Biochemist: The target is a Streptomyces phosphopantetheine-binding protein: MDDEPFFRLIIDMLDELQEAPNTVAALSDPVTGPDINLFDAGLLRSLTVVRLLRALEDHFDVRVPVEQYGMEAFFTLRSIREMMMPLLGAGKQADVK

The starting antibody Fv, numbered sequentially along each chain, is: VH: QVQLQESGPGLVKPSQTLSLTCTVSGGSISDSDYAWSWIRQPPGKGLEWIGVIDKNGKTYYSPSLKSRVSISWDTSKNQFSLKLSSVTPADTAVYYCARVAIINLVKWLDYWGQGTMVTVSS VL: QSALTQPPSVSGTPGQSVTISCAGANNIYYEYAIVSWYQQLPGTAPKLMIYKNKYRPSGIPDRFSGSKSGNTASLTISGLQAEDEADYYCASFHLSSLTVFGTGTKLTVL

A model of the two together, with the target as the first chain:
Amino acid sequence: MDDEPFFRLIIDMLDELQEAPNTVAALSDPVTGPDINLFDAGLLRSLTVVRLLRALEDHFDVRVPVEQYGMEAFFTLRSIREMMMPLLGAGKQADVK
Amino acid sequence: QVQLQESGPGLVKPSQTLSLTCTVSGGSISDSDYAWSWIRQPPGKGLEWIGVIDKNGKTYYSPSLKSRVSISWDTSKNQFSLKLSSVTPADTAVYYCARVAIINLVKWLDYWGQGTMVTVSS
Amino acid sequence: QSALTQPPSVSGTPGQSVTISCAGANNIYYEYAIVSWYQQLPGTAPKLMIYKNKYRPSGIPDRFSGSKSGNTASLTISGLQAEDEADYYCASFHLSSLTVFGTGTKLTVL
Repeated sequence: MDDEPFFRLIIDMLDELQEAPNTVAALSDPVTGPDINLFDAGLLRSLTVVRLLRALEDHFDVRVPVEQYGMEAFFTLRSIREMMMPLLGAGKQADVK
Repeated sequence: QVQLQESGPGLVKPSQTLSLTCTVSGGSISDSDYAWSWIRQPPGKGLEWIGVIDKNGKTYYSPSLKSRVSISWDTSKNQFSLKLSSVTPADTAVYYCARVAIINLVKWLDYWGQGTMVTVSS
Repeated sequence: QSALTQPPSVSGTPGQSVTISCAGANNIYYEYAIVSWYQQLPGTAPKLMIYKNKYRPSGIPDRFSGSKSGNTASLTISGLQAEDEADYYCASFHLSSLTVFGTGTKLTVL
């Protein structure tokens, strides 16, 4: 299953949250990138998680039920995908905006 | 209300560097809600995105132009600039600057300059 | 294909509706891409008509509407008027390799 386009989208969002250039390059490795801990790598912090969440909701026009997930949902590209995919595939609502 | 105005030479010789400046008025180029972009349109053809400079001074470029393009800014003059090196007649176009509005990392071009024609010819 | 494909031309008569399509490649980037639409009257700079797939900026008449389904966005102009004759471009803006304009559509009002 090729999830590379989804990871590329999230990597681009993370890059925009960074002040310095080229801090997200390691995330592009298809073998190791999806499992890099984003907080340990300094690519997410408590404040920027909220900005990423809002970007995901606006971009995909969905509501993320944050009360059902802990902070660990944001630890890696893979965990973010696992959180988001049910919202995009099975439960997609009609666009009313 | 914000306004953008392109300026620079209308004629550039092949192999030289095309250099344009966009002057922003009615708003600050440092405003964190915005980024600043260059777009071009060859005569009779469609719009082509060139690149953008964001609120942190980071630049992103079209892959087809990345090796020849540089975007920079001077926040004290409220200006941002385009340099395109090693030009050929294929670089002849109307060049536009534009403001990128950003909300939650979603983006669009809300204000455009009027454009300036640049001809690359011997 | 990495470009947004638009029909080269569409036409309509005053009072009718026309729809301009904007199709991306069949992948998740384009399925969820956020599209904006620009009108370019002859000899002028482009003007924003629709952002975030479907919203109108202040001052844009409600006869302009946008929608998106899958990897295809659409601009619909109802109640077509002579002044709507222009070139129309869609765009997807991501600050990355997926920032592209569509191929452009010339709208002719007959």

Structural biologist: All structures and binding changes here are computed predictions, not measurements.

Biochemist: What happens in the first trial, with heavy-chain N to Q at position 56 and L to Y at 105, plus light-chain K to R at 54?

Structural biologist: Predicted affinity falls sharply, and no reliable binding pose emerges. Originally, heavy-chain L105 nestles among target M13, E16, L17 and A55, heavy-chain N56 meets target E19, and light-chain K54 has no stable partner. Tyrosine may overcrowd leucine's largely hydrophobic site, though its effect isn't isolated.

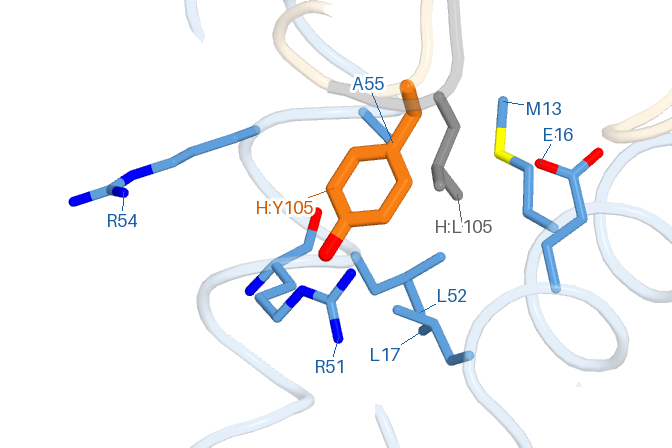
Heavy-chain L to Y at position 105, overlaid on the earlier pose near target M13, L17 and A55, with the old side chain gray, the new orange and the target blue. Only one of the repeated predictions is pictured each time, with dashes for its possible hydrogen bonds; the discussion ignores those that don't recur across predictions.

Biochemist: And heavy-chain N to G at position 56, with light-chain I to K at 28 and I to V at 34?

Structural biologist: This outperforms the start in silico and becomes the baseline. Glycine gives up target E19, lysine keeps P5 but releases F6, and valine still meets H59. Light-chain Y32 gains packing against target P5 and F6, which may explain the combined benefit.

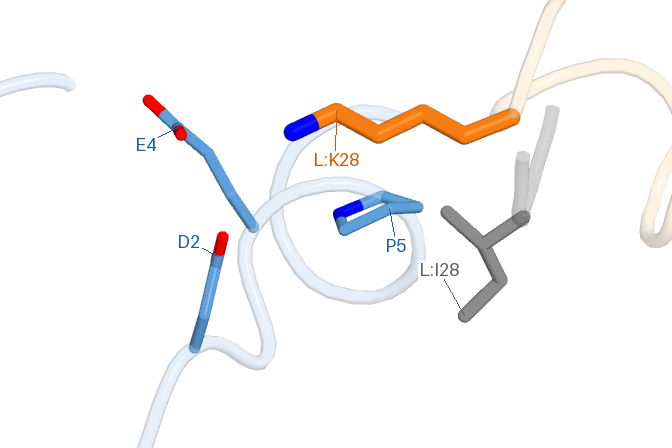
Light-chain I to K at position 28 near target E4 and P5, with the old binder overlaid on the new pose.

Biochemist: What about heavy-chain D to E at position 54, with light-chain Y to N at 29 and Y to W at 32?

Structural biologist: It underperforms badly in silico. Glutamate leaves a negative charge beside target E16, asparagine loses tyrosine's packing against target P5 and R8, and tryptophan trades target F6 for L88. Reduced coverage of that helix plausibly contributes.

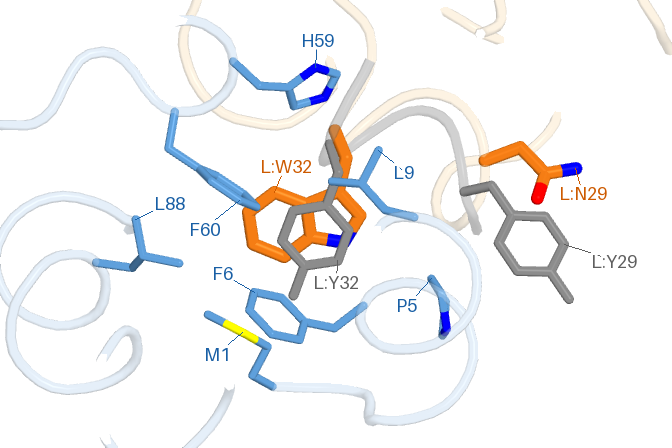
Light-chain Y to W at position 32 and Y to N at 29, near target P5, F6 and F60.

Biochemist: Light-chain V to P at position 34 and S to R at 96?

Structural biologist: Predicted affinity is essentially unchanged, so the baseline stays. Proline retains contact with target H59. Arginine exchanges a hydrogen bond to target D12 for a salt bridge to D15, perhaps an even trade.

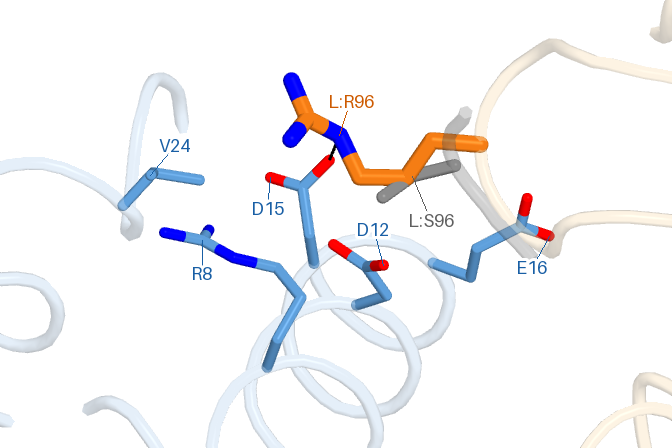
Light-chain S to R at position 96, near target D12, D15 and E16.

Biochemist: How does heavy-chain K to R at position 107 fare with light-chain S to L at 96?

Structural biologist: The pair underperforms in silico. Arginine preserves the salt bridge to target E16, but leucine loses serine's hydrogen bonds to D12 and E16. That acidic patch seems to prefer a polar partner, and new light-chain bonds to target E4 apparently don't compensate.

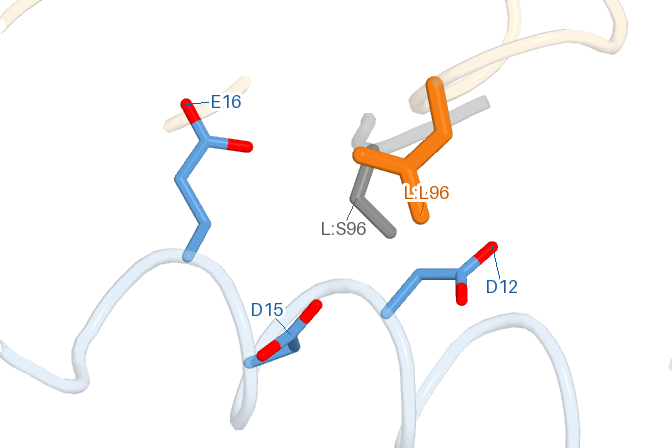
Light-chain S to L at position 96, near target D12, D15 and E16.

Biochemist: Take heavy-chain L to I at position 105, with light-chain Y to K at 29 and Y to T at 32.

Structural biologist: Predicted affinity falls steeply, leaving the binder's placement uncertain. In the baseline, those tyrosines cover target P5, F6, R8 and F60. Removing both rings while reshaping the leucine may weaken two anchors at once.

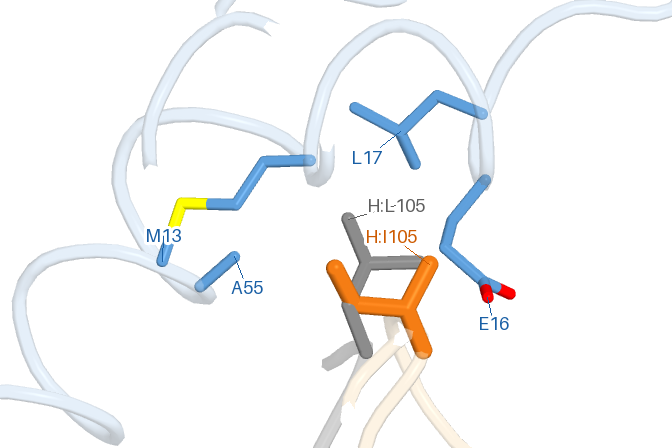
Heavy-chain L to I at position 105, near target M13, E16, L17 and A55.

Biochemist: What follows from heavy-chain V to T at position 106, with light-chain E to N at 31 and S to G at 97?

Structural biologist: Predicted affinity falls. Valine rests against target D58 and H59, whereas the more polar threonine only grazes them. The light-chain replacements also remove faint contacts with target K92 and D12, so small losses may add up.

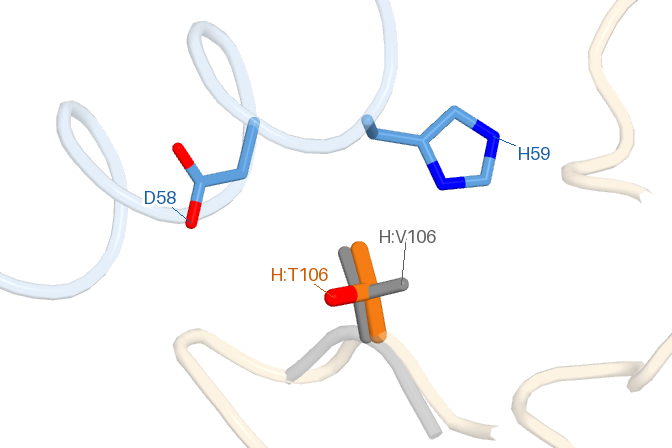
Heavy-chain V to T at position 106, beside target D58 and H59.

Biochemist: And heavy-chain K to D at position 55, Y to W at 60 and L to Y at 105?

Structural biologist: In silico, this trial underperforms severely and yields no dependable pose. Aspartate could in principle relieve lysine's repulsion from target R51, and heavy-chain Y60 only brushes target D15. Tyrosine at heavy-chain 105 is again a suspect, though the other replacements may contribute.

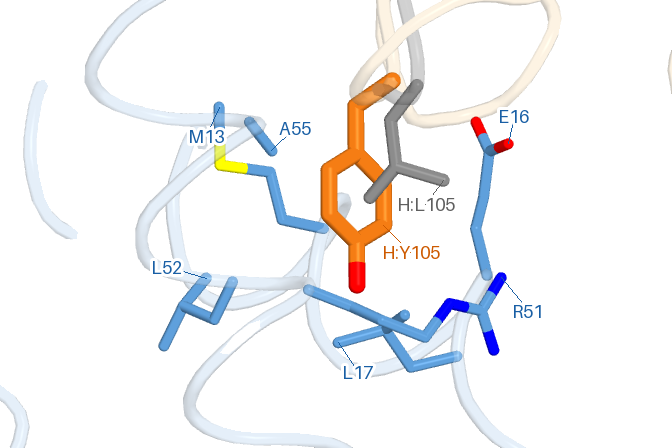
Heavy-chain L to Y at position 105, overlaid on the earlier pose near target M13, L17 and A55.

Biochemist: Heavy-chain D to Y at position 54 and Y to H at 60?

Structural biologist: Predicted affinity holds about level, and neither is kept. The new tyrosine removes a like charge near target E16 but hardly engages it, while histidine loses a marginal contact with target D15. Neither position seems to contribute much here.

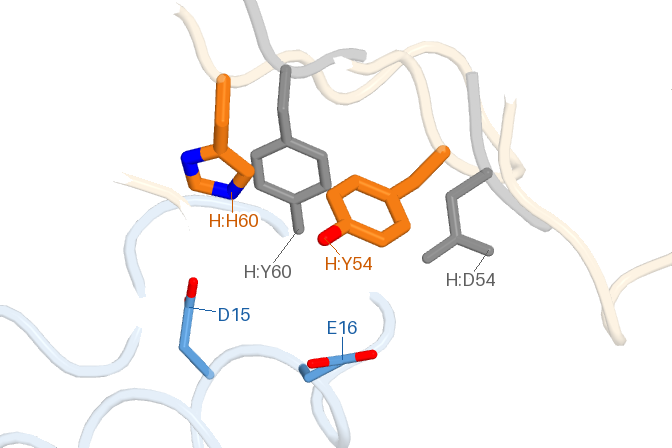
Heavy-chain D to Y at position 54 and Y to H at 60, near target D15 and E16.

Biochemist: What about light-chain Y to F at position 30 and L to G at 95?

Structural biologist: Predicted affinity rises, and both replacements join the baseline. Neither ring at 30 holds a lasting target contact, and glycine surrenders leucine's packing against target D12 and E16. However, heavy-chain K55 and light-chain H94 gain hydrogen bonds to the target backbone at E16 and P5, respectively, and light-chain Y32 reaches target M85. Glycine may let the surrounding loops settle closer.

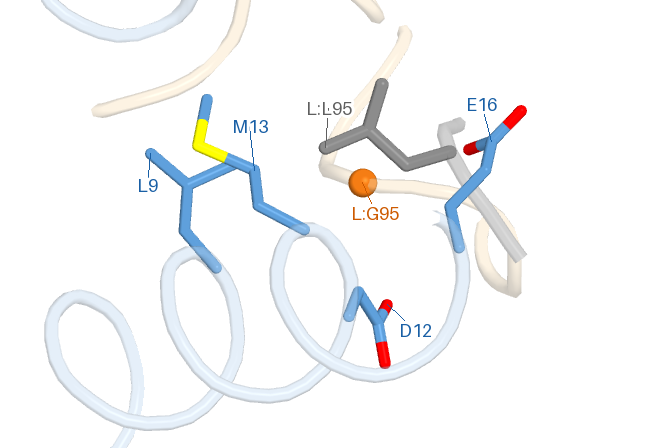
Light-chain L to G at position 95, near target L9, D12 and E16.

Biochemist: How about light-chain Y to I at position 32, A to L at 33 and V to L at 34?

Structural biologist: That underperforms the new baseline in silico. Isoleucine keeps the backbone hydrogen bond to target H59 and gains L9, but loses F6, M85 and L88, suggesting that the ring's breadth matters. The leucines add no partners, and heavy-chain V106 loses its packing against target D58 and H59.

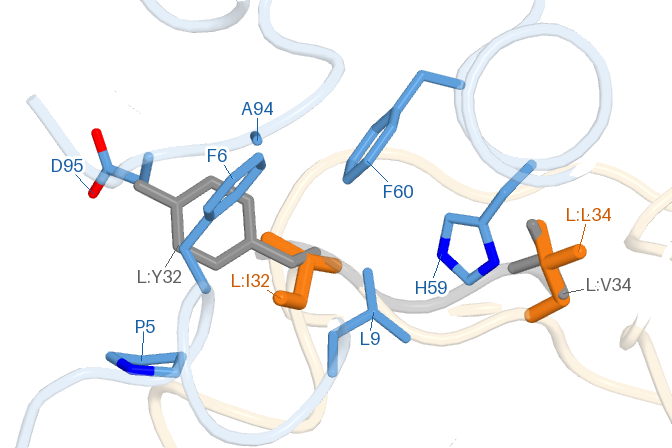
Light-chain Y to I at position 32 and V to L at 34, near target P5, H59 and F60.

Biochemist: And heavy-chain Y to M at position 60, L to V at 105 and K to R at 107?

Structural biologist: There is a large fall in predicted affinity. Methionine loses the hydrogen bond that heavy-chain Y60 now makes to target D15. Valine meets target M13 and E16 but seems too short for L17 and A55. Arginine maintains the salt bridge to target E16, while heavy-chain N104 loses its packing.

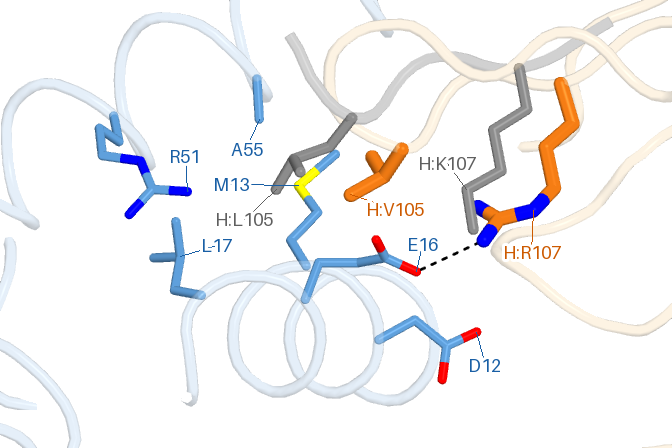
Heavy-chain L to V at position 105 and K to R at 107, near target M13, E16 and L17.

Biochemist: Light-chain A to I at position 33 and S to N at 97?

Structural biologist: The variant underperforms by a wide margin in silico. Asparagine loses the hydrogen bond serine now makes to target D12. Isoleucine, like alanine, only skims target H59, but its bulk may shift neighbouring light-chain Y32, which leaves target M85 and L88 and picks up M1.

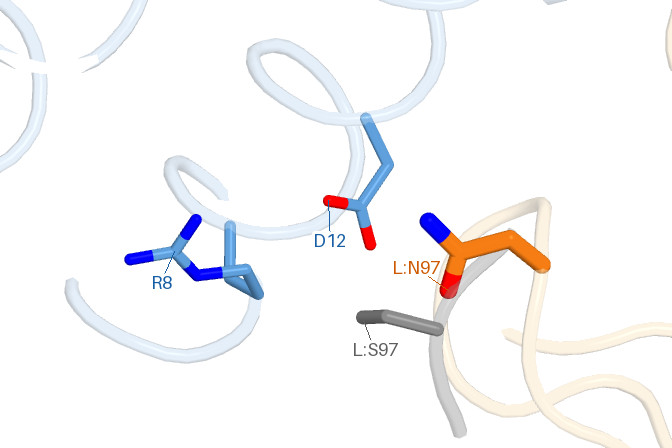
Light-chain S to N at position 97, near target R8 and D12.

Biochemist: What comes of heavy-chain K to Y at position 107 with light-chain K to T at 28?

Structural biologist: Predicted affinity falls a long way. Tyrosine still hydrogen-bonds to target E16 but cannot form lysine's salt bridge. Threonine loses the salt bridge light-chain K28 now makes with target E4 and scarcely reaches P5. Together they suggest that matching these acids with positive charge matters.

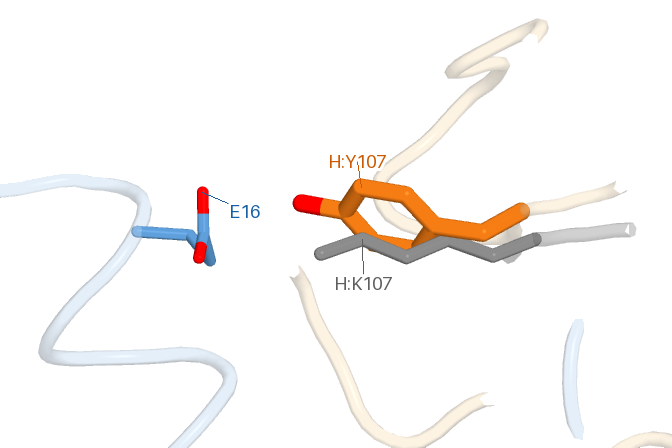
Heavy-chain K to Y at position 107, beside target E16.

Biochemist: Consider heavy-chain N to E at position 104, with light-chain A to H at 33 and S to N at 96.

Structural biologist: This underperforms heavily in silico. Heavy-chain N104 lies against target R54 and hydrogen-bonds to D58; glutamate meets A55 instead, possibly repelled by D58. The new light-chain asparagine loses serine's hydrogen bond to target E16, and histidine's added contact with target L9 apparently cannot compensate.

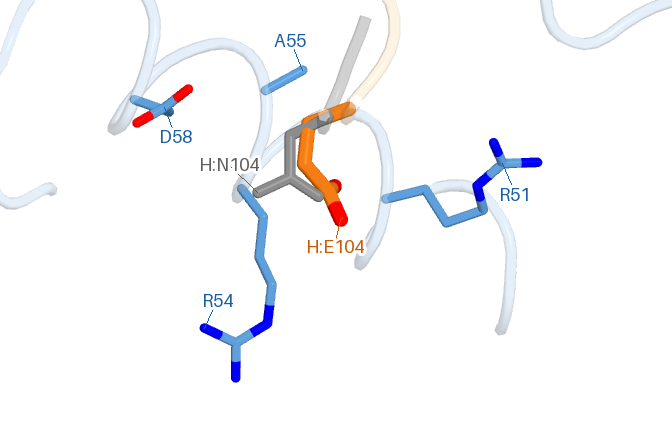
Heavy-chain N to E at position 104, near target R54, A55 and D58.

Biochemist: And heavy-chain N to Y at position 104, with light-chain Y to W at 29 and G to N at 95?

Structural biologist: Predicted affinity falls drastically, with no trustworthy pose to explain it. All three residues grow, so crowding is plausible near their former target neighbours, including D58, P5 and D12.

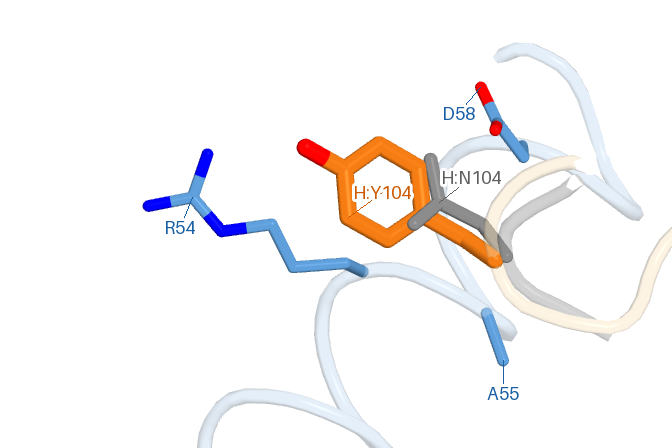
Heavy-chain N to Y at position 104, near target R54, A55 and D58.

Biochemist: Which design comes out best overall?

Structural biologist: The one carrying heavy-chain G56 and light-chain K28, F30, V34 and G95. It far outperforms the start in silico, with a confidently modelled interface: VH: QVQLQESGPGLVKPSQTLSLTCTVSGGSISDSDYAWSWIRQPPGKGLEWIGVIDKGGKTYYSPSLKSRVSISWDTSKNQFSLKLSSVTPADTAVYYCARVAIINLVKWLDYWGQGTMVTVSS VL: QSALTQPPSVSGTPGQSVTISCAGANNKYFEYAVVSWYQQLPGTAPKLMIYKNKYRPSGIPDRFSGSKSGNTASLTISGLQAEDEADYYCASFHGSSLTVFGTGTKLTVL

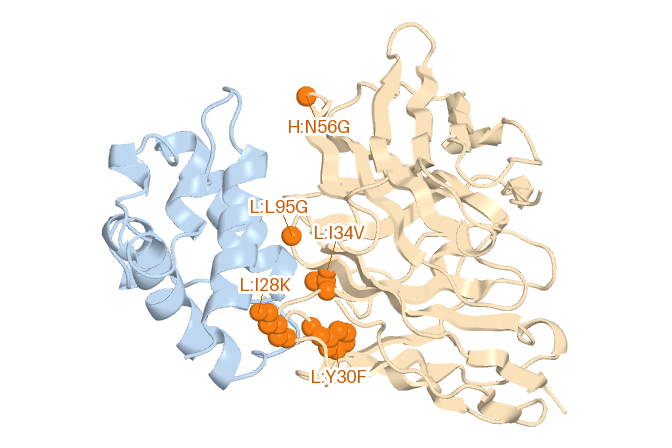
The final complex, with the target pale blue, the binder pale orange and side chains differing from the start as orange spheres.

Biochemist: What does this target want from a binder?

Structural biologist: Because replacements come in groups, individual preferences are inferences. The predictions favor leucine at heavy-chain 105 against target M13, L17 and A55, flanked by a neutral hydrogen-bonding asparagine at 104 and nonpolar valine at 106, both meeting target D58. They also favor light-chain tyrosines at 29 and 32, spanning the target from P5 to F60 and L88.

The target's acids appear best served by lysines at heavy-chain 58 and 107 and light-chain 28, pairing with D15, E16 and E4, respectively. Light-chain serines at 96 and 97 add hydrogen bonds to target D12 and E16.

The predictions favor keeping light-chain 33 and 95 small, and argue against resizing heavy-chain L105, placing an acid opposite target D58, or stripping away those tyrosine rings and positive charges.